Shaping a nanobody against the Cas2 surface

The CRISPR-associated endoribonuclease Cas2 from Pseudomonadota poses a problem of mixed chemistry. The site spans helices and loops where charged and polar side chains lie among hydrophobic ones, so a binder must cover greasy patches without stranding the polar groups beside them.

The target sequence is MIPQPEILMSVYLIAYDLVEEKKNAQIDYQRLWDELRRLGAHRTQLSTWLINVTNTPQELVEHFRDFVDHNDRIWVTKVFRGERWFVNAMAGTNKWLEANPPEPR

The starting nanobody is QVKLQESGGGLVQPGGSLRLSCASSVPLSNIKVAGWYRQAPGKQRELVAGISGGDDTTYADSVKGRFTISRDDAKNTVFLQMNSLTTEDTAVYYCNALAEVDGLRGLYWGQGTQVTVSS

Predicted starting complex, target first:
């Protein structure tokens, strides 16, 4: 039997830069934060979230760009088991990763 | 493969109402969250309304009190009831959902339905 390519879930790290030109940016970024929470993403740093989905990085960037200003920056990269490490992540990060284990490389 | 299909758009006069439907190819028990987005010409796409599996809802400030998102599990359909429409509501409306089937969770988009509010 020849294995077929399969759809797999991937854990992604989503990072963004808040462009400080807008002093009331809390309201603007609340749209992004609400959408990330709505989709089950977990905030692990002030501007960094984890999400576990079958989508590609391109699909995620295209979706989330509608929740930021056009000059804000978004980066999405895949996370693998054994190829990441952190200290002082926001509360719930270890529990989230237990429920959403990254795939091995 | 999860597929979402919007319907119910059209031409309506200011002050009128429309109900949009988003039919899902999978049971709504597989839909973790769903939402309606809109994109007006020359504008960014924006989330208009969202609904979770626990029936928690959220709305953009510009539509609160006028729009209602809901779901009907028997019809595998998410609805957006739009009342008191104005020309500012003219846009293509898109359905989007986070769905989990056989342990695989993905974000899916529909192709959109046009809503035009004009006299």
């Amino acid at each position: 039997m020849i294995p077929q390519p399969e759809i797999l879930m991937s854990v992604y790290l989503i990072a963004y830069d808040l462009v400080e030109e807008k002093k009331n940016a809390q309201i603007d970024y609340q749209r992004l934060w609400d959408e990330l929470r709505r989709l089950g993403a977990h905030r692990t740093q002030l501007s960094t979230w984890l999400i576990n989905v079958t989508n590609t990085p391109q699909e995620l960037v295209e979706h989330f760009r509608d929740f930021v200003d056009h000059n804000d920056r978004i980066w999405v990269t895949k996370v693998f088991r054994g190829e990441r490490w952190f200290v002082n992540a926001m509360a719930g990060t270890n529990k989230w990763l237990e429920a959403n284990p990254p795939e091995p490389r | 493969q999860v597929k979402l299909q919007e319907s119910g758009g059209g031409l309506v006069q200011p002050g009128g109402s429309l109900r949009l439907s988003c039919a899902s190819s999978v049971p709504l028990s597989n839909i973790k969250v769903a939402g309606w987005y809109r994109q007006a010409p020359g504008k960014q796409r924006e989330l208009v309304a969202g609904i979770s599996g626990g029936d928690d809802t959220t709305y953009a400030d510009s539509v609160k009190g006028r729009f209602t998102i809901s779901r009907d599990d028997a019809k595998n359909t998410v609805f957006l009831q739009m009342n008191s429409l104005t020309t500012e509501d003219t846009a293509v409306y898109y359905c989007n959902a986070l769905a989990e089937v056989d342990g695989l969770r993905g974000l899916y988009w529909g192709q959109g339905t046009q809503v035009t509010v004009s006299s």

Both chains are numbered sequentially, rather than by an antibody scheme. All structures and binding effects described here are computed, not measured.

At the start, the nanobody's framework faces the helices around target Arg38, His63 and Asp66, while CDR3 reaches toward target Thr54 and Asn55. Each round makes substitutions in the parent sequence, the best design so far, and is compared with it.

1. G50S is predicted to improve binding. Gly50 in CDR2 has no stable contact, whereas serine hydrogen-bonds to target Arg38. Binder Asn96 also gains a bond to that arginine, and the Ala34 backbone loses one. A small hydroxyl probably suits the guanidinium group, which needs acceptors. Ser50 joins the parent sequence.

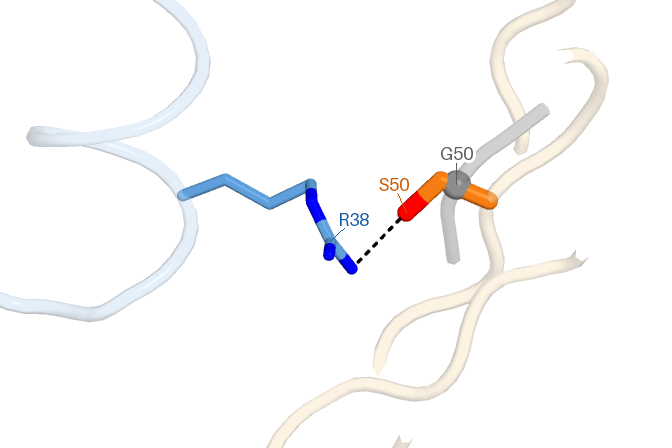
G50S beside target Arg38, with the old side chain gray, the new one orange and target residues blue. Throughout, dashed lines are the polar contacts of just the one model drawn; the description keeps to bonds found in a majority of the models.

2. G35Q+N96R+L107K brings a large predicted loss, and the model cannot place the nanobody reliably. In the parent, CDR1 Gly35 grazes target Arg38, CDR3 Asn96 bonds to it, and CDR3 Leu107 rests against target Leu39 and His63. Crowding, repulsion between arginines or a buried lysine could each be responsible.

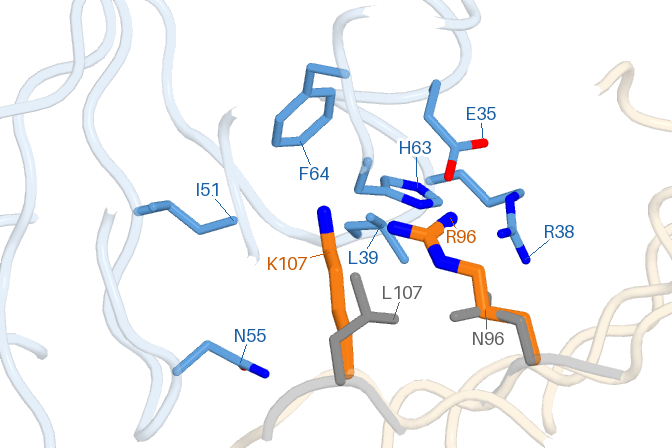
L107K and N96R overlaid on the earlier pose, with target Glu35, Arg38, Leu39, Asn55 and His63.

3. With G106K, predicted affinity rises. This CDR3 glycine only brushes target Thr54 and Asn55, while lysine lies against Asn55, plausibly using its long hydrocarbon stem. Neighbouring binder Arg105 gives up contacts with target Met9, Asn52 and Asn100, but the substitution is kept.

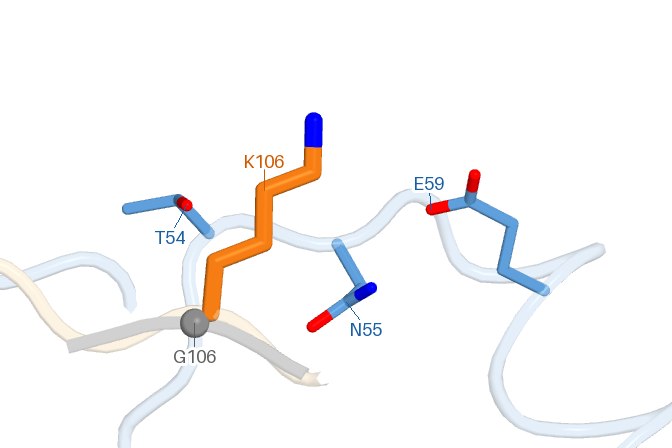
G106K with target Thr54, Asn55 and Glu59.

4. A34W+S50Q+L107T is far less likely to bind, by the model, and has no dependable placement. Tryptophan in CDR1 and glutamine in CDR2 add bulk near target Arg38, while threonine offers less hydrophobic surface to target Leu39 than leucine does. Their effects cannot be separated.

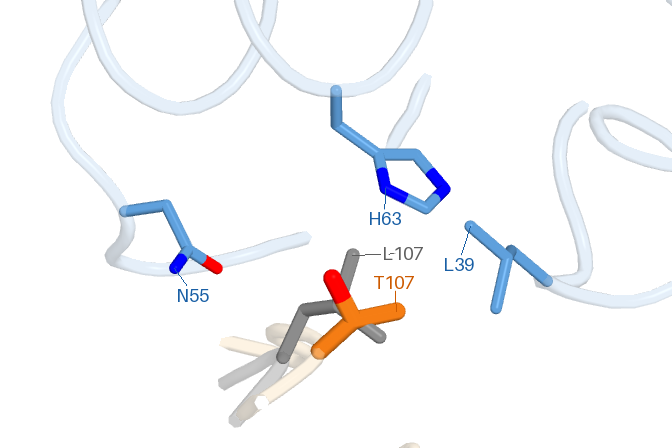
L107T overlaid on the earlier pose, with target Leu39, Asn55 and His63.

5. Under D55G+L98F+K106G, the modelled interface deteriorates sharply. Binder position 55 in CDR2 has no lasting contact either way. In CDR3, Phe98 keeps leucine's contact with target Leu39 and adds Val53, while Gly106 undoes the gain of round 3. Framework Tyr37, Gln44 and Leu47 each lose an interaction, so the larger ring may shift the fit, though it is not tested alone.

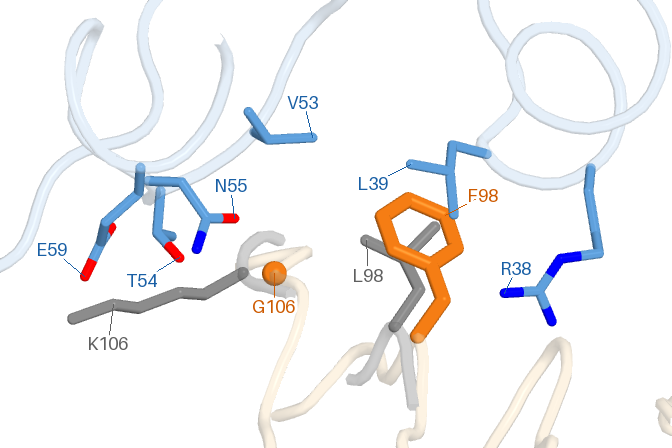
L98F and K106G with target Arg38, Leu39, Val53, Thr54, Asn55 and Glu59.

6. N96D+L98E+L107F is predicted to impair binding severely, leaving the pose uncertain. Aspartate might seem a natural partner for target Arg38, but the other substitutions replace both CDR3 leucines that cover target Leu39, one with a charge and one with a rigid ring. Either could mask any benefit.

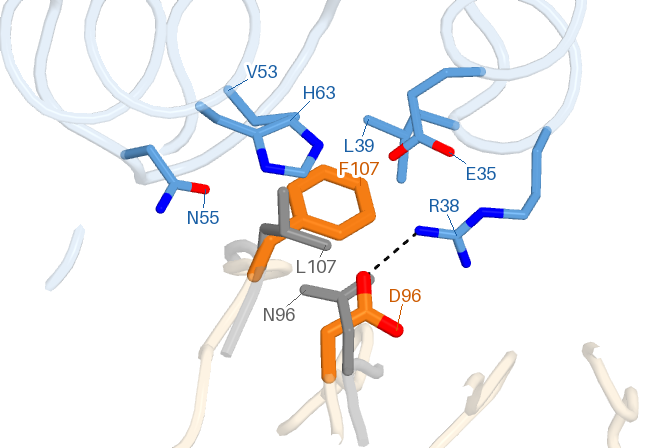
L107F and N96D with target Glu35, Arg38, Leu39, Val53, Asn55 and His63.

7. L107S alone causes a large predicted loss, with no trustworthy pose. Serine has the backbone group that leucine uses to bond to target Asn55, but lacks the hydrocarbon that meets target Leu39 and His63. This suggests that the side chain's hydrophobic bulk matters.

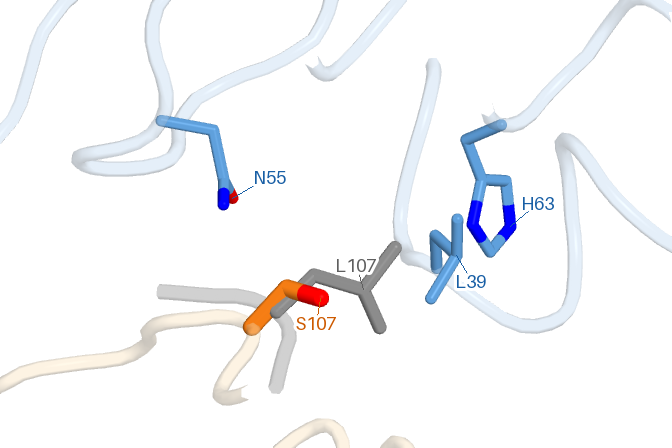
L107S with target Leu39, Asn55 and His63.

8. L107I makes the nanobody more likely to bind, by the model. Isoleucine keeps the backbone bond to target Asn55, but leans on Val53 and Asn55 instead of Leu39 and His63. Framework Gln44 and Trp109 shed some interactions. The earlier branch point may fit this loop better while preserving hydrophobic bulk, and Ile107 is carried forward.

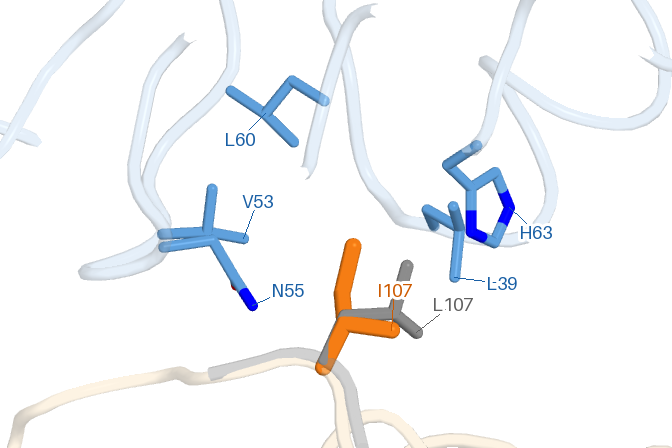
L107I with target Leu39, Val53, Asn55, Leu60 and His63.

9. Predicted affinity falls with A34Q+G103K+R105K. Gln34, like alanine, only skims target Arg38. In CDR3, Lys103 turns glycine's glancing contact with target Ile7 into a closer one, and Lys105 keeps the backbone bonds to target Thr54 while touching Asn52. These contacts do not explain the decline.

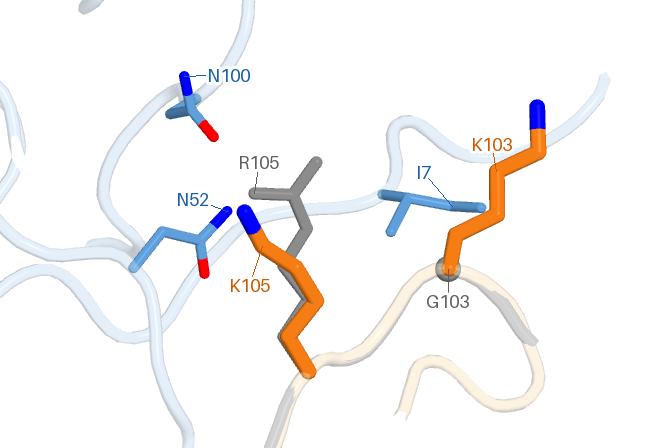
R105K and G103K with target Ile7, Asn52 and Asn100.

10. V33D+G35E+S50Q gives a steep predicted loss and no reliable complex. Two CDR1 acids near target Arg38 look complementary, but they remove the contact Val33 makes with it and fill the space at Gly35, while glutamine replaces the Ser50 hydroxyl. The cost of crowding and burying charge may outweigh any attraction.

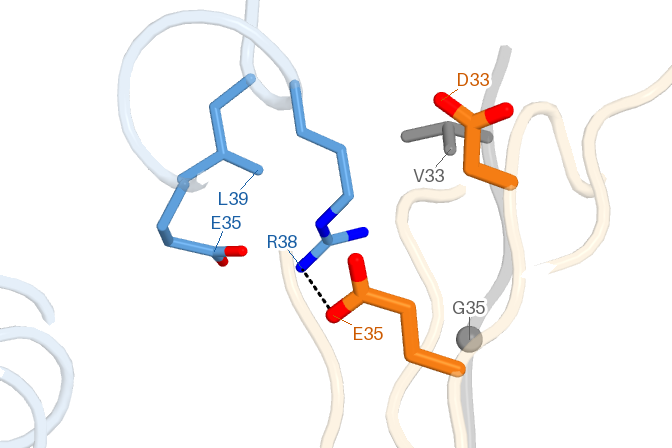
G35E and V33D with target Glu35, Arg38 and Leu39.

11. L104R leaves predicted affinity essentially unchanged. Leucine at this CDR3 position only grazes target Ile7, Leu8 and Thr54. Arginine bonds to the Leu8 backbone, lies along Thr54 and forms a salt bridge with target Glu103. Stripping water from these groups may cost about as much as the bonds return. The parent sequence stays.

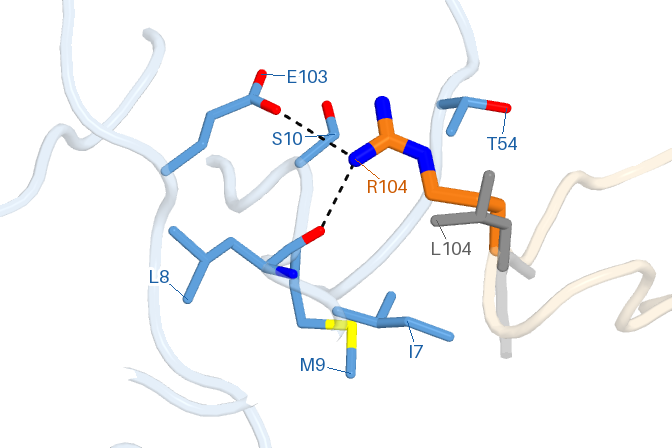
L104R with target Ile7, Leu8, Met9, Ser10, Thr54 and Glu103.

12. S50G+R105E+K106G is predicted to impair binding greatly, and the model finds no convincing placement. It removes the serine's bond to target Arg38 and the lysine's contact with target Asn55, reversing two earlier gains. It also flips the charge of the residue whose backbone pairs with target Thr54, an effect that is not isolated.

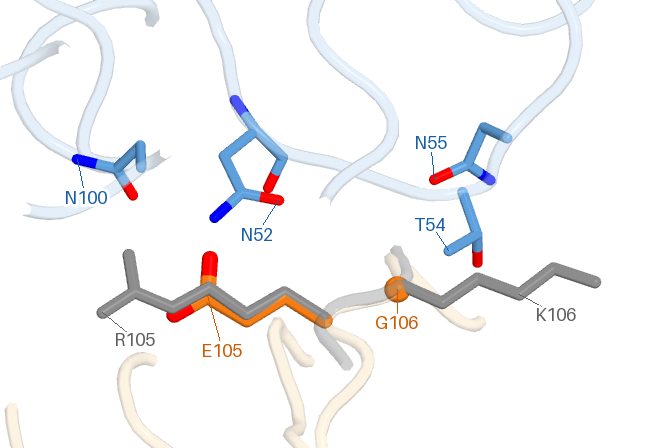
R105E and K106G overlaid on the earlier pose, with target Asn52, Thr54, Asn55 and Asn100.

13. With N96G, predicted affinity falls steeply and the pose becomes uncertain. Glycine removes the amide that bonds to target Arg38 and may loosen the base of CDR3. In this parent sequence, the nanobody appears to depend on one or both of those features.

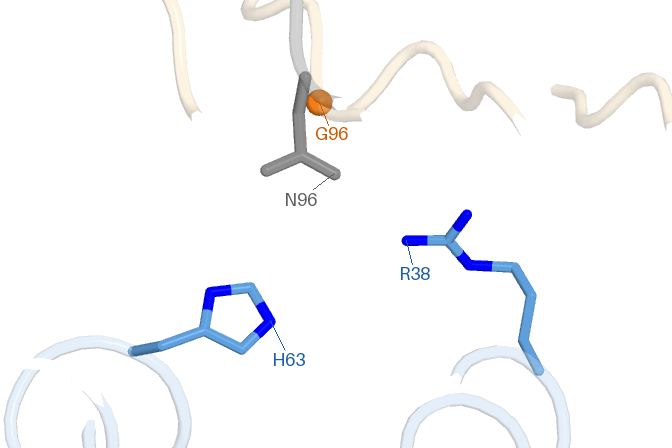
N96G with target Arg38 and His63.

14. A34Q by itself is a predicted loss. Glutamine engages target Arg38 no more than alanine does, and framework Trp109 actually regains its bond to target His63. The contacts offer no explanation, but this substitution could account for the decline in round 9.

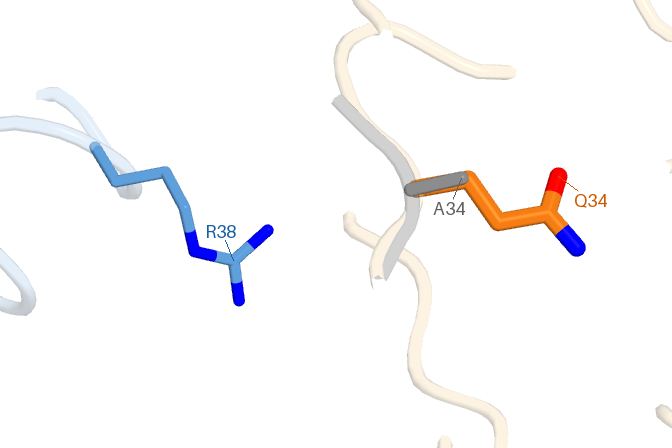
A34Q beside target Arg38.

15. With N96G+G103K+L104R, the modelled interface improves. Gly96 gives up the bond to target Arg38, Lys103 settles against target Ile7, and Arg104 again engages target Leu8, Thr54 and Glu103. Framework Tyr37 and Trp109 both gain interactions with target His63. Alone, N96G is a large predicted loss and L104R is neutral, while G103K is never isolated, so the gain belongs to the combination. Firmer anchoring by CDR3 may make Asn96 dispensable. All three enter the parent sequence.

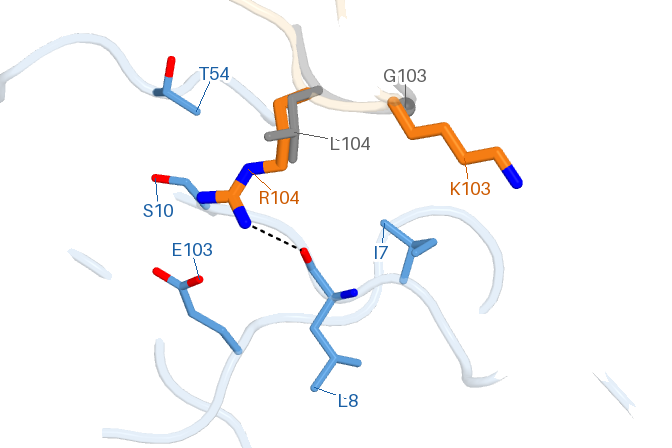
L104R and G103K with target Ile7, Leu8, Ser10, Thr54 and Glu103.

16. G35H is predicted to impair binding sharply. Histidine presses against target Arg38, which glycine only grazes, and binder Ile107 reaches target Leu39. However, Ser50 loses its bond to Arg38, and framework Gln44 loses interactions with target Arg65 and Asp66. The ring probably crowds the arginine, consistent with the predicted losses when glutamine or glutamate occupies this position in combined substitutions.

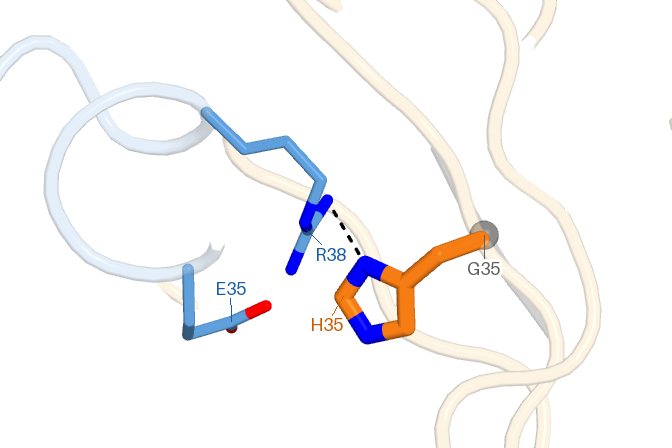
G35H with target Glu35 and Arg38.

The best design is the one from round 15, carrying G50S+N96G+G103K+L104R+G106K+L107I. It has a confidently modelled interface and is far more likely to bind than the starting nanobody, by the model.

Its sequence is QVKLQESGGGLVQPGGSLRLSCASSVPLSNIKVAGWYRQAPGKQRELVASISGGDDTTYADSVKGRFTISRDDAKNTVFLQMNSLTTEDTAVYYCGALAEVDKRRKIYWGQGTQVTVSS

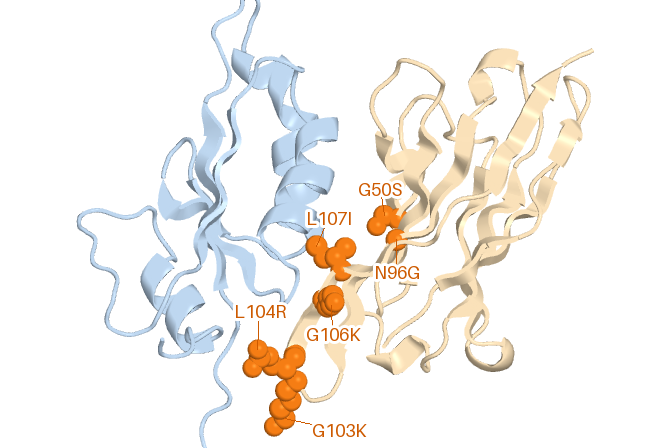
The final complex, with the target pale blue, the binder pale orange and side chains that differ from the start as orange spheres.

The predictions favor surrounding target Arg38 without crowding it. Binder Ser50 and Tyr37 supply hydroxyls, Val33 and Leu47 supply hydrophobic cover, and positions 34 and 35 are best left small. Framework Gln44, Arg45 and Trp109 hold the target's His63 to Val68 stretch in the model, although none is tested by substitution.

In CDR3, the predictions favor branched aliphatic side chains, with Leu98 against target Leu39 and Ile107 against Val53 and Asn55. They also favor backbone pairing between Arg105 and target Thr54, and a long side chain at 106 against target Asn55. Lys103 and Arg104, reaching target Ile7 and Glu103, are supported as a set with Gly96. The substitutions to avoid, on these predictions, are a small polar residue at 107, bulk near target Arg38, and removal of Asn96 on its own.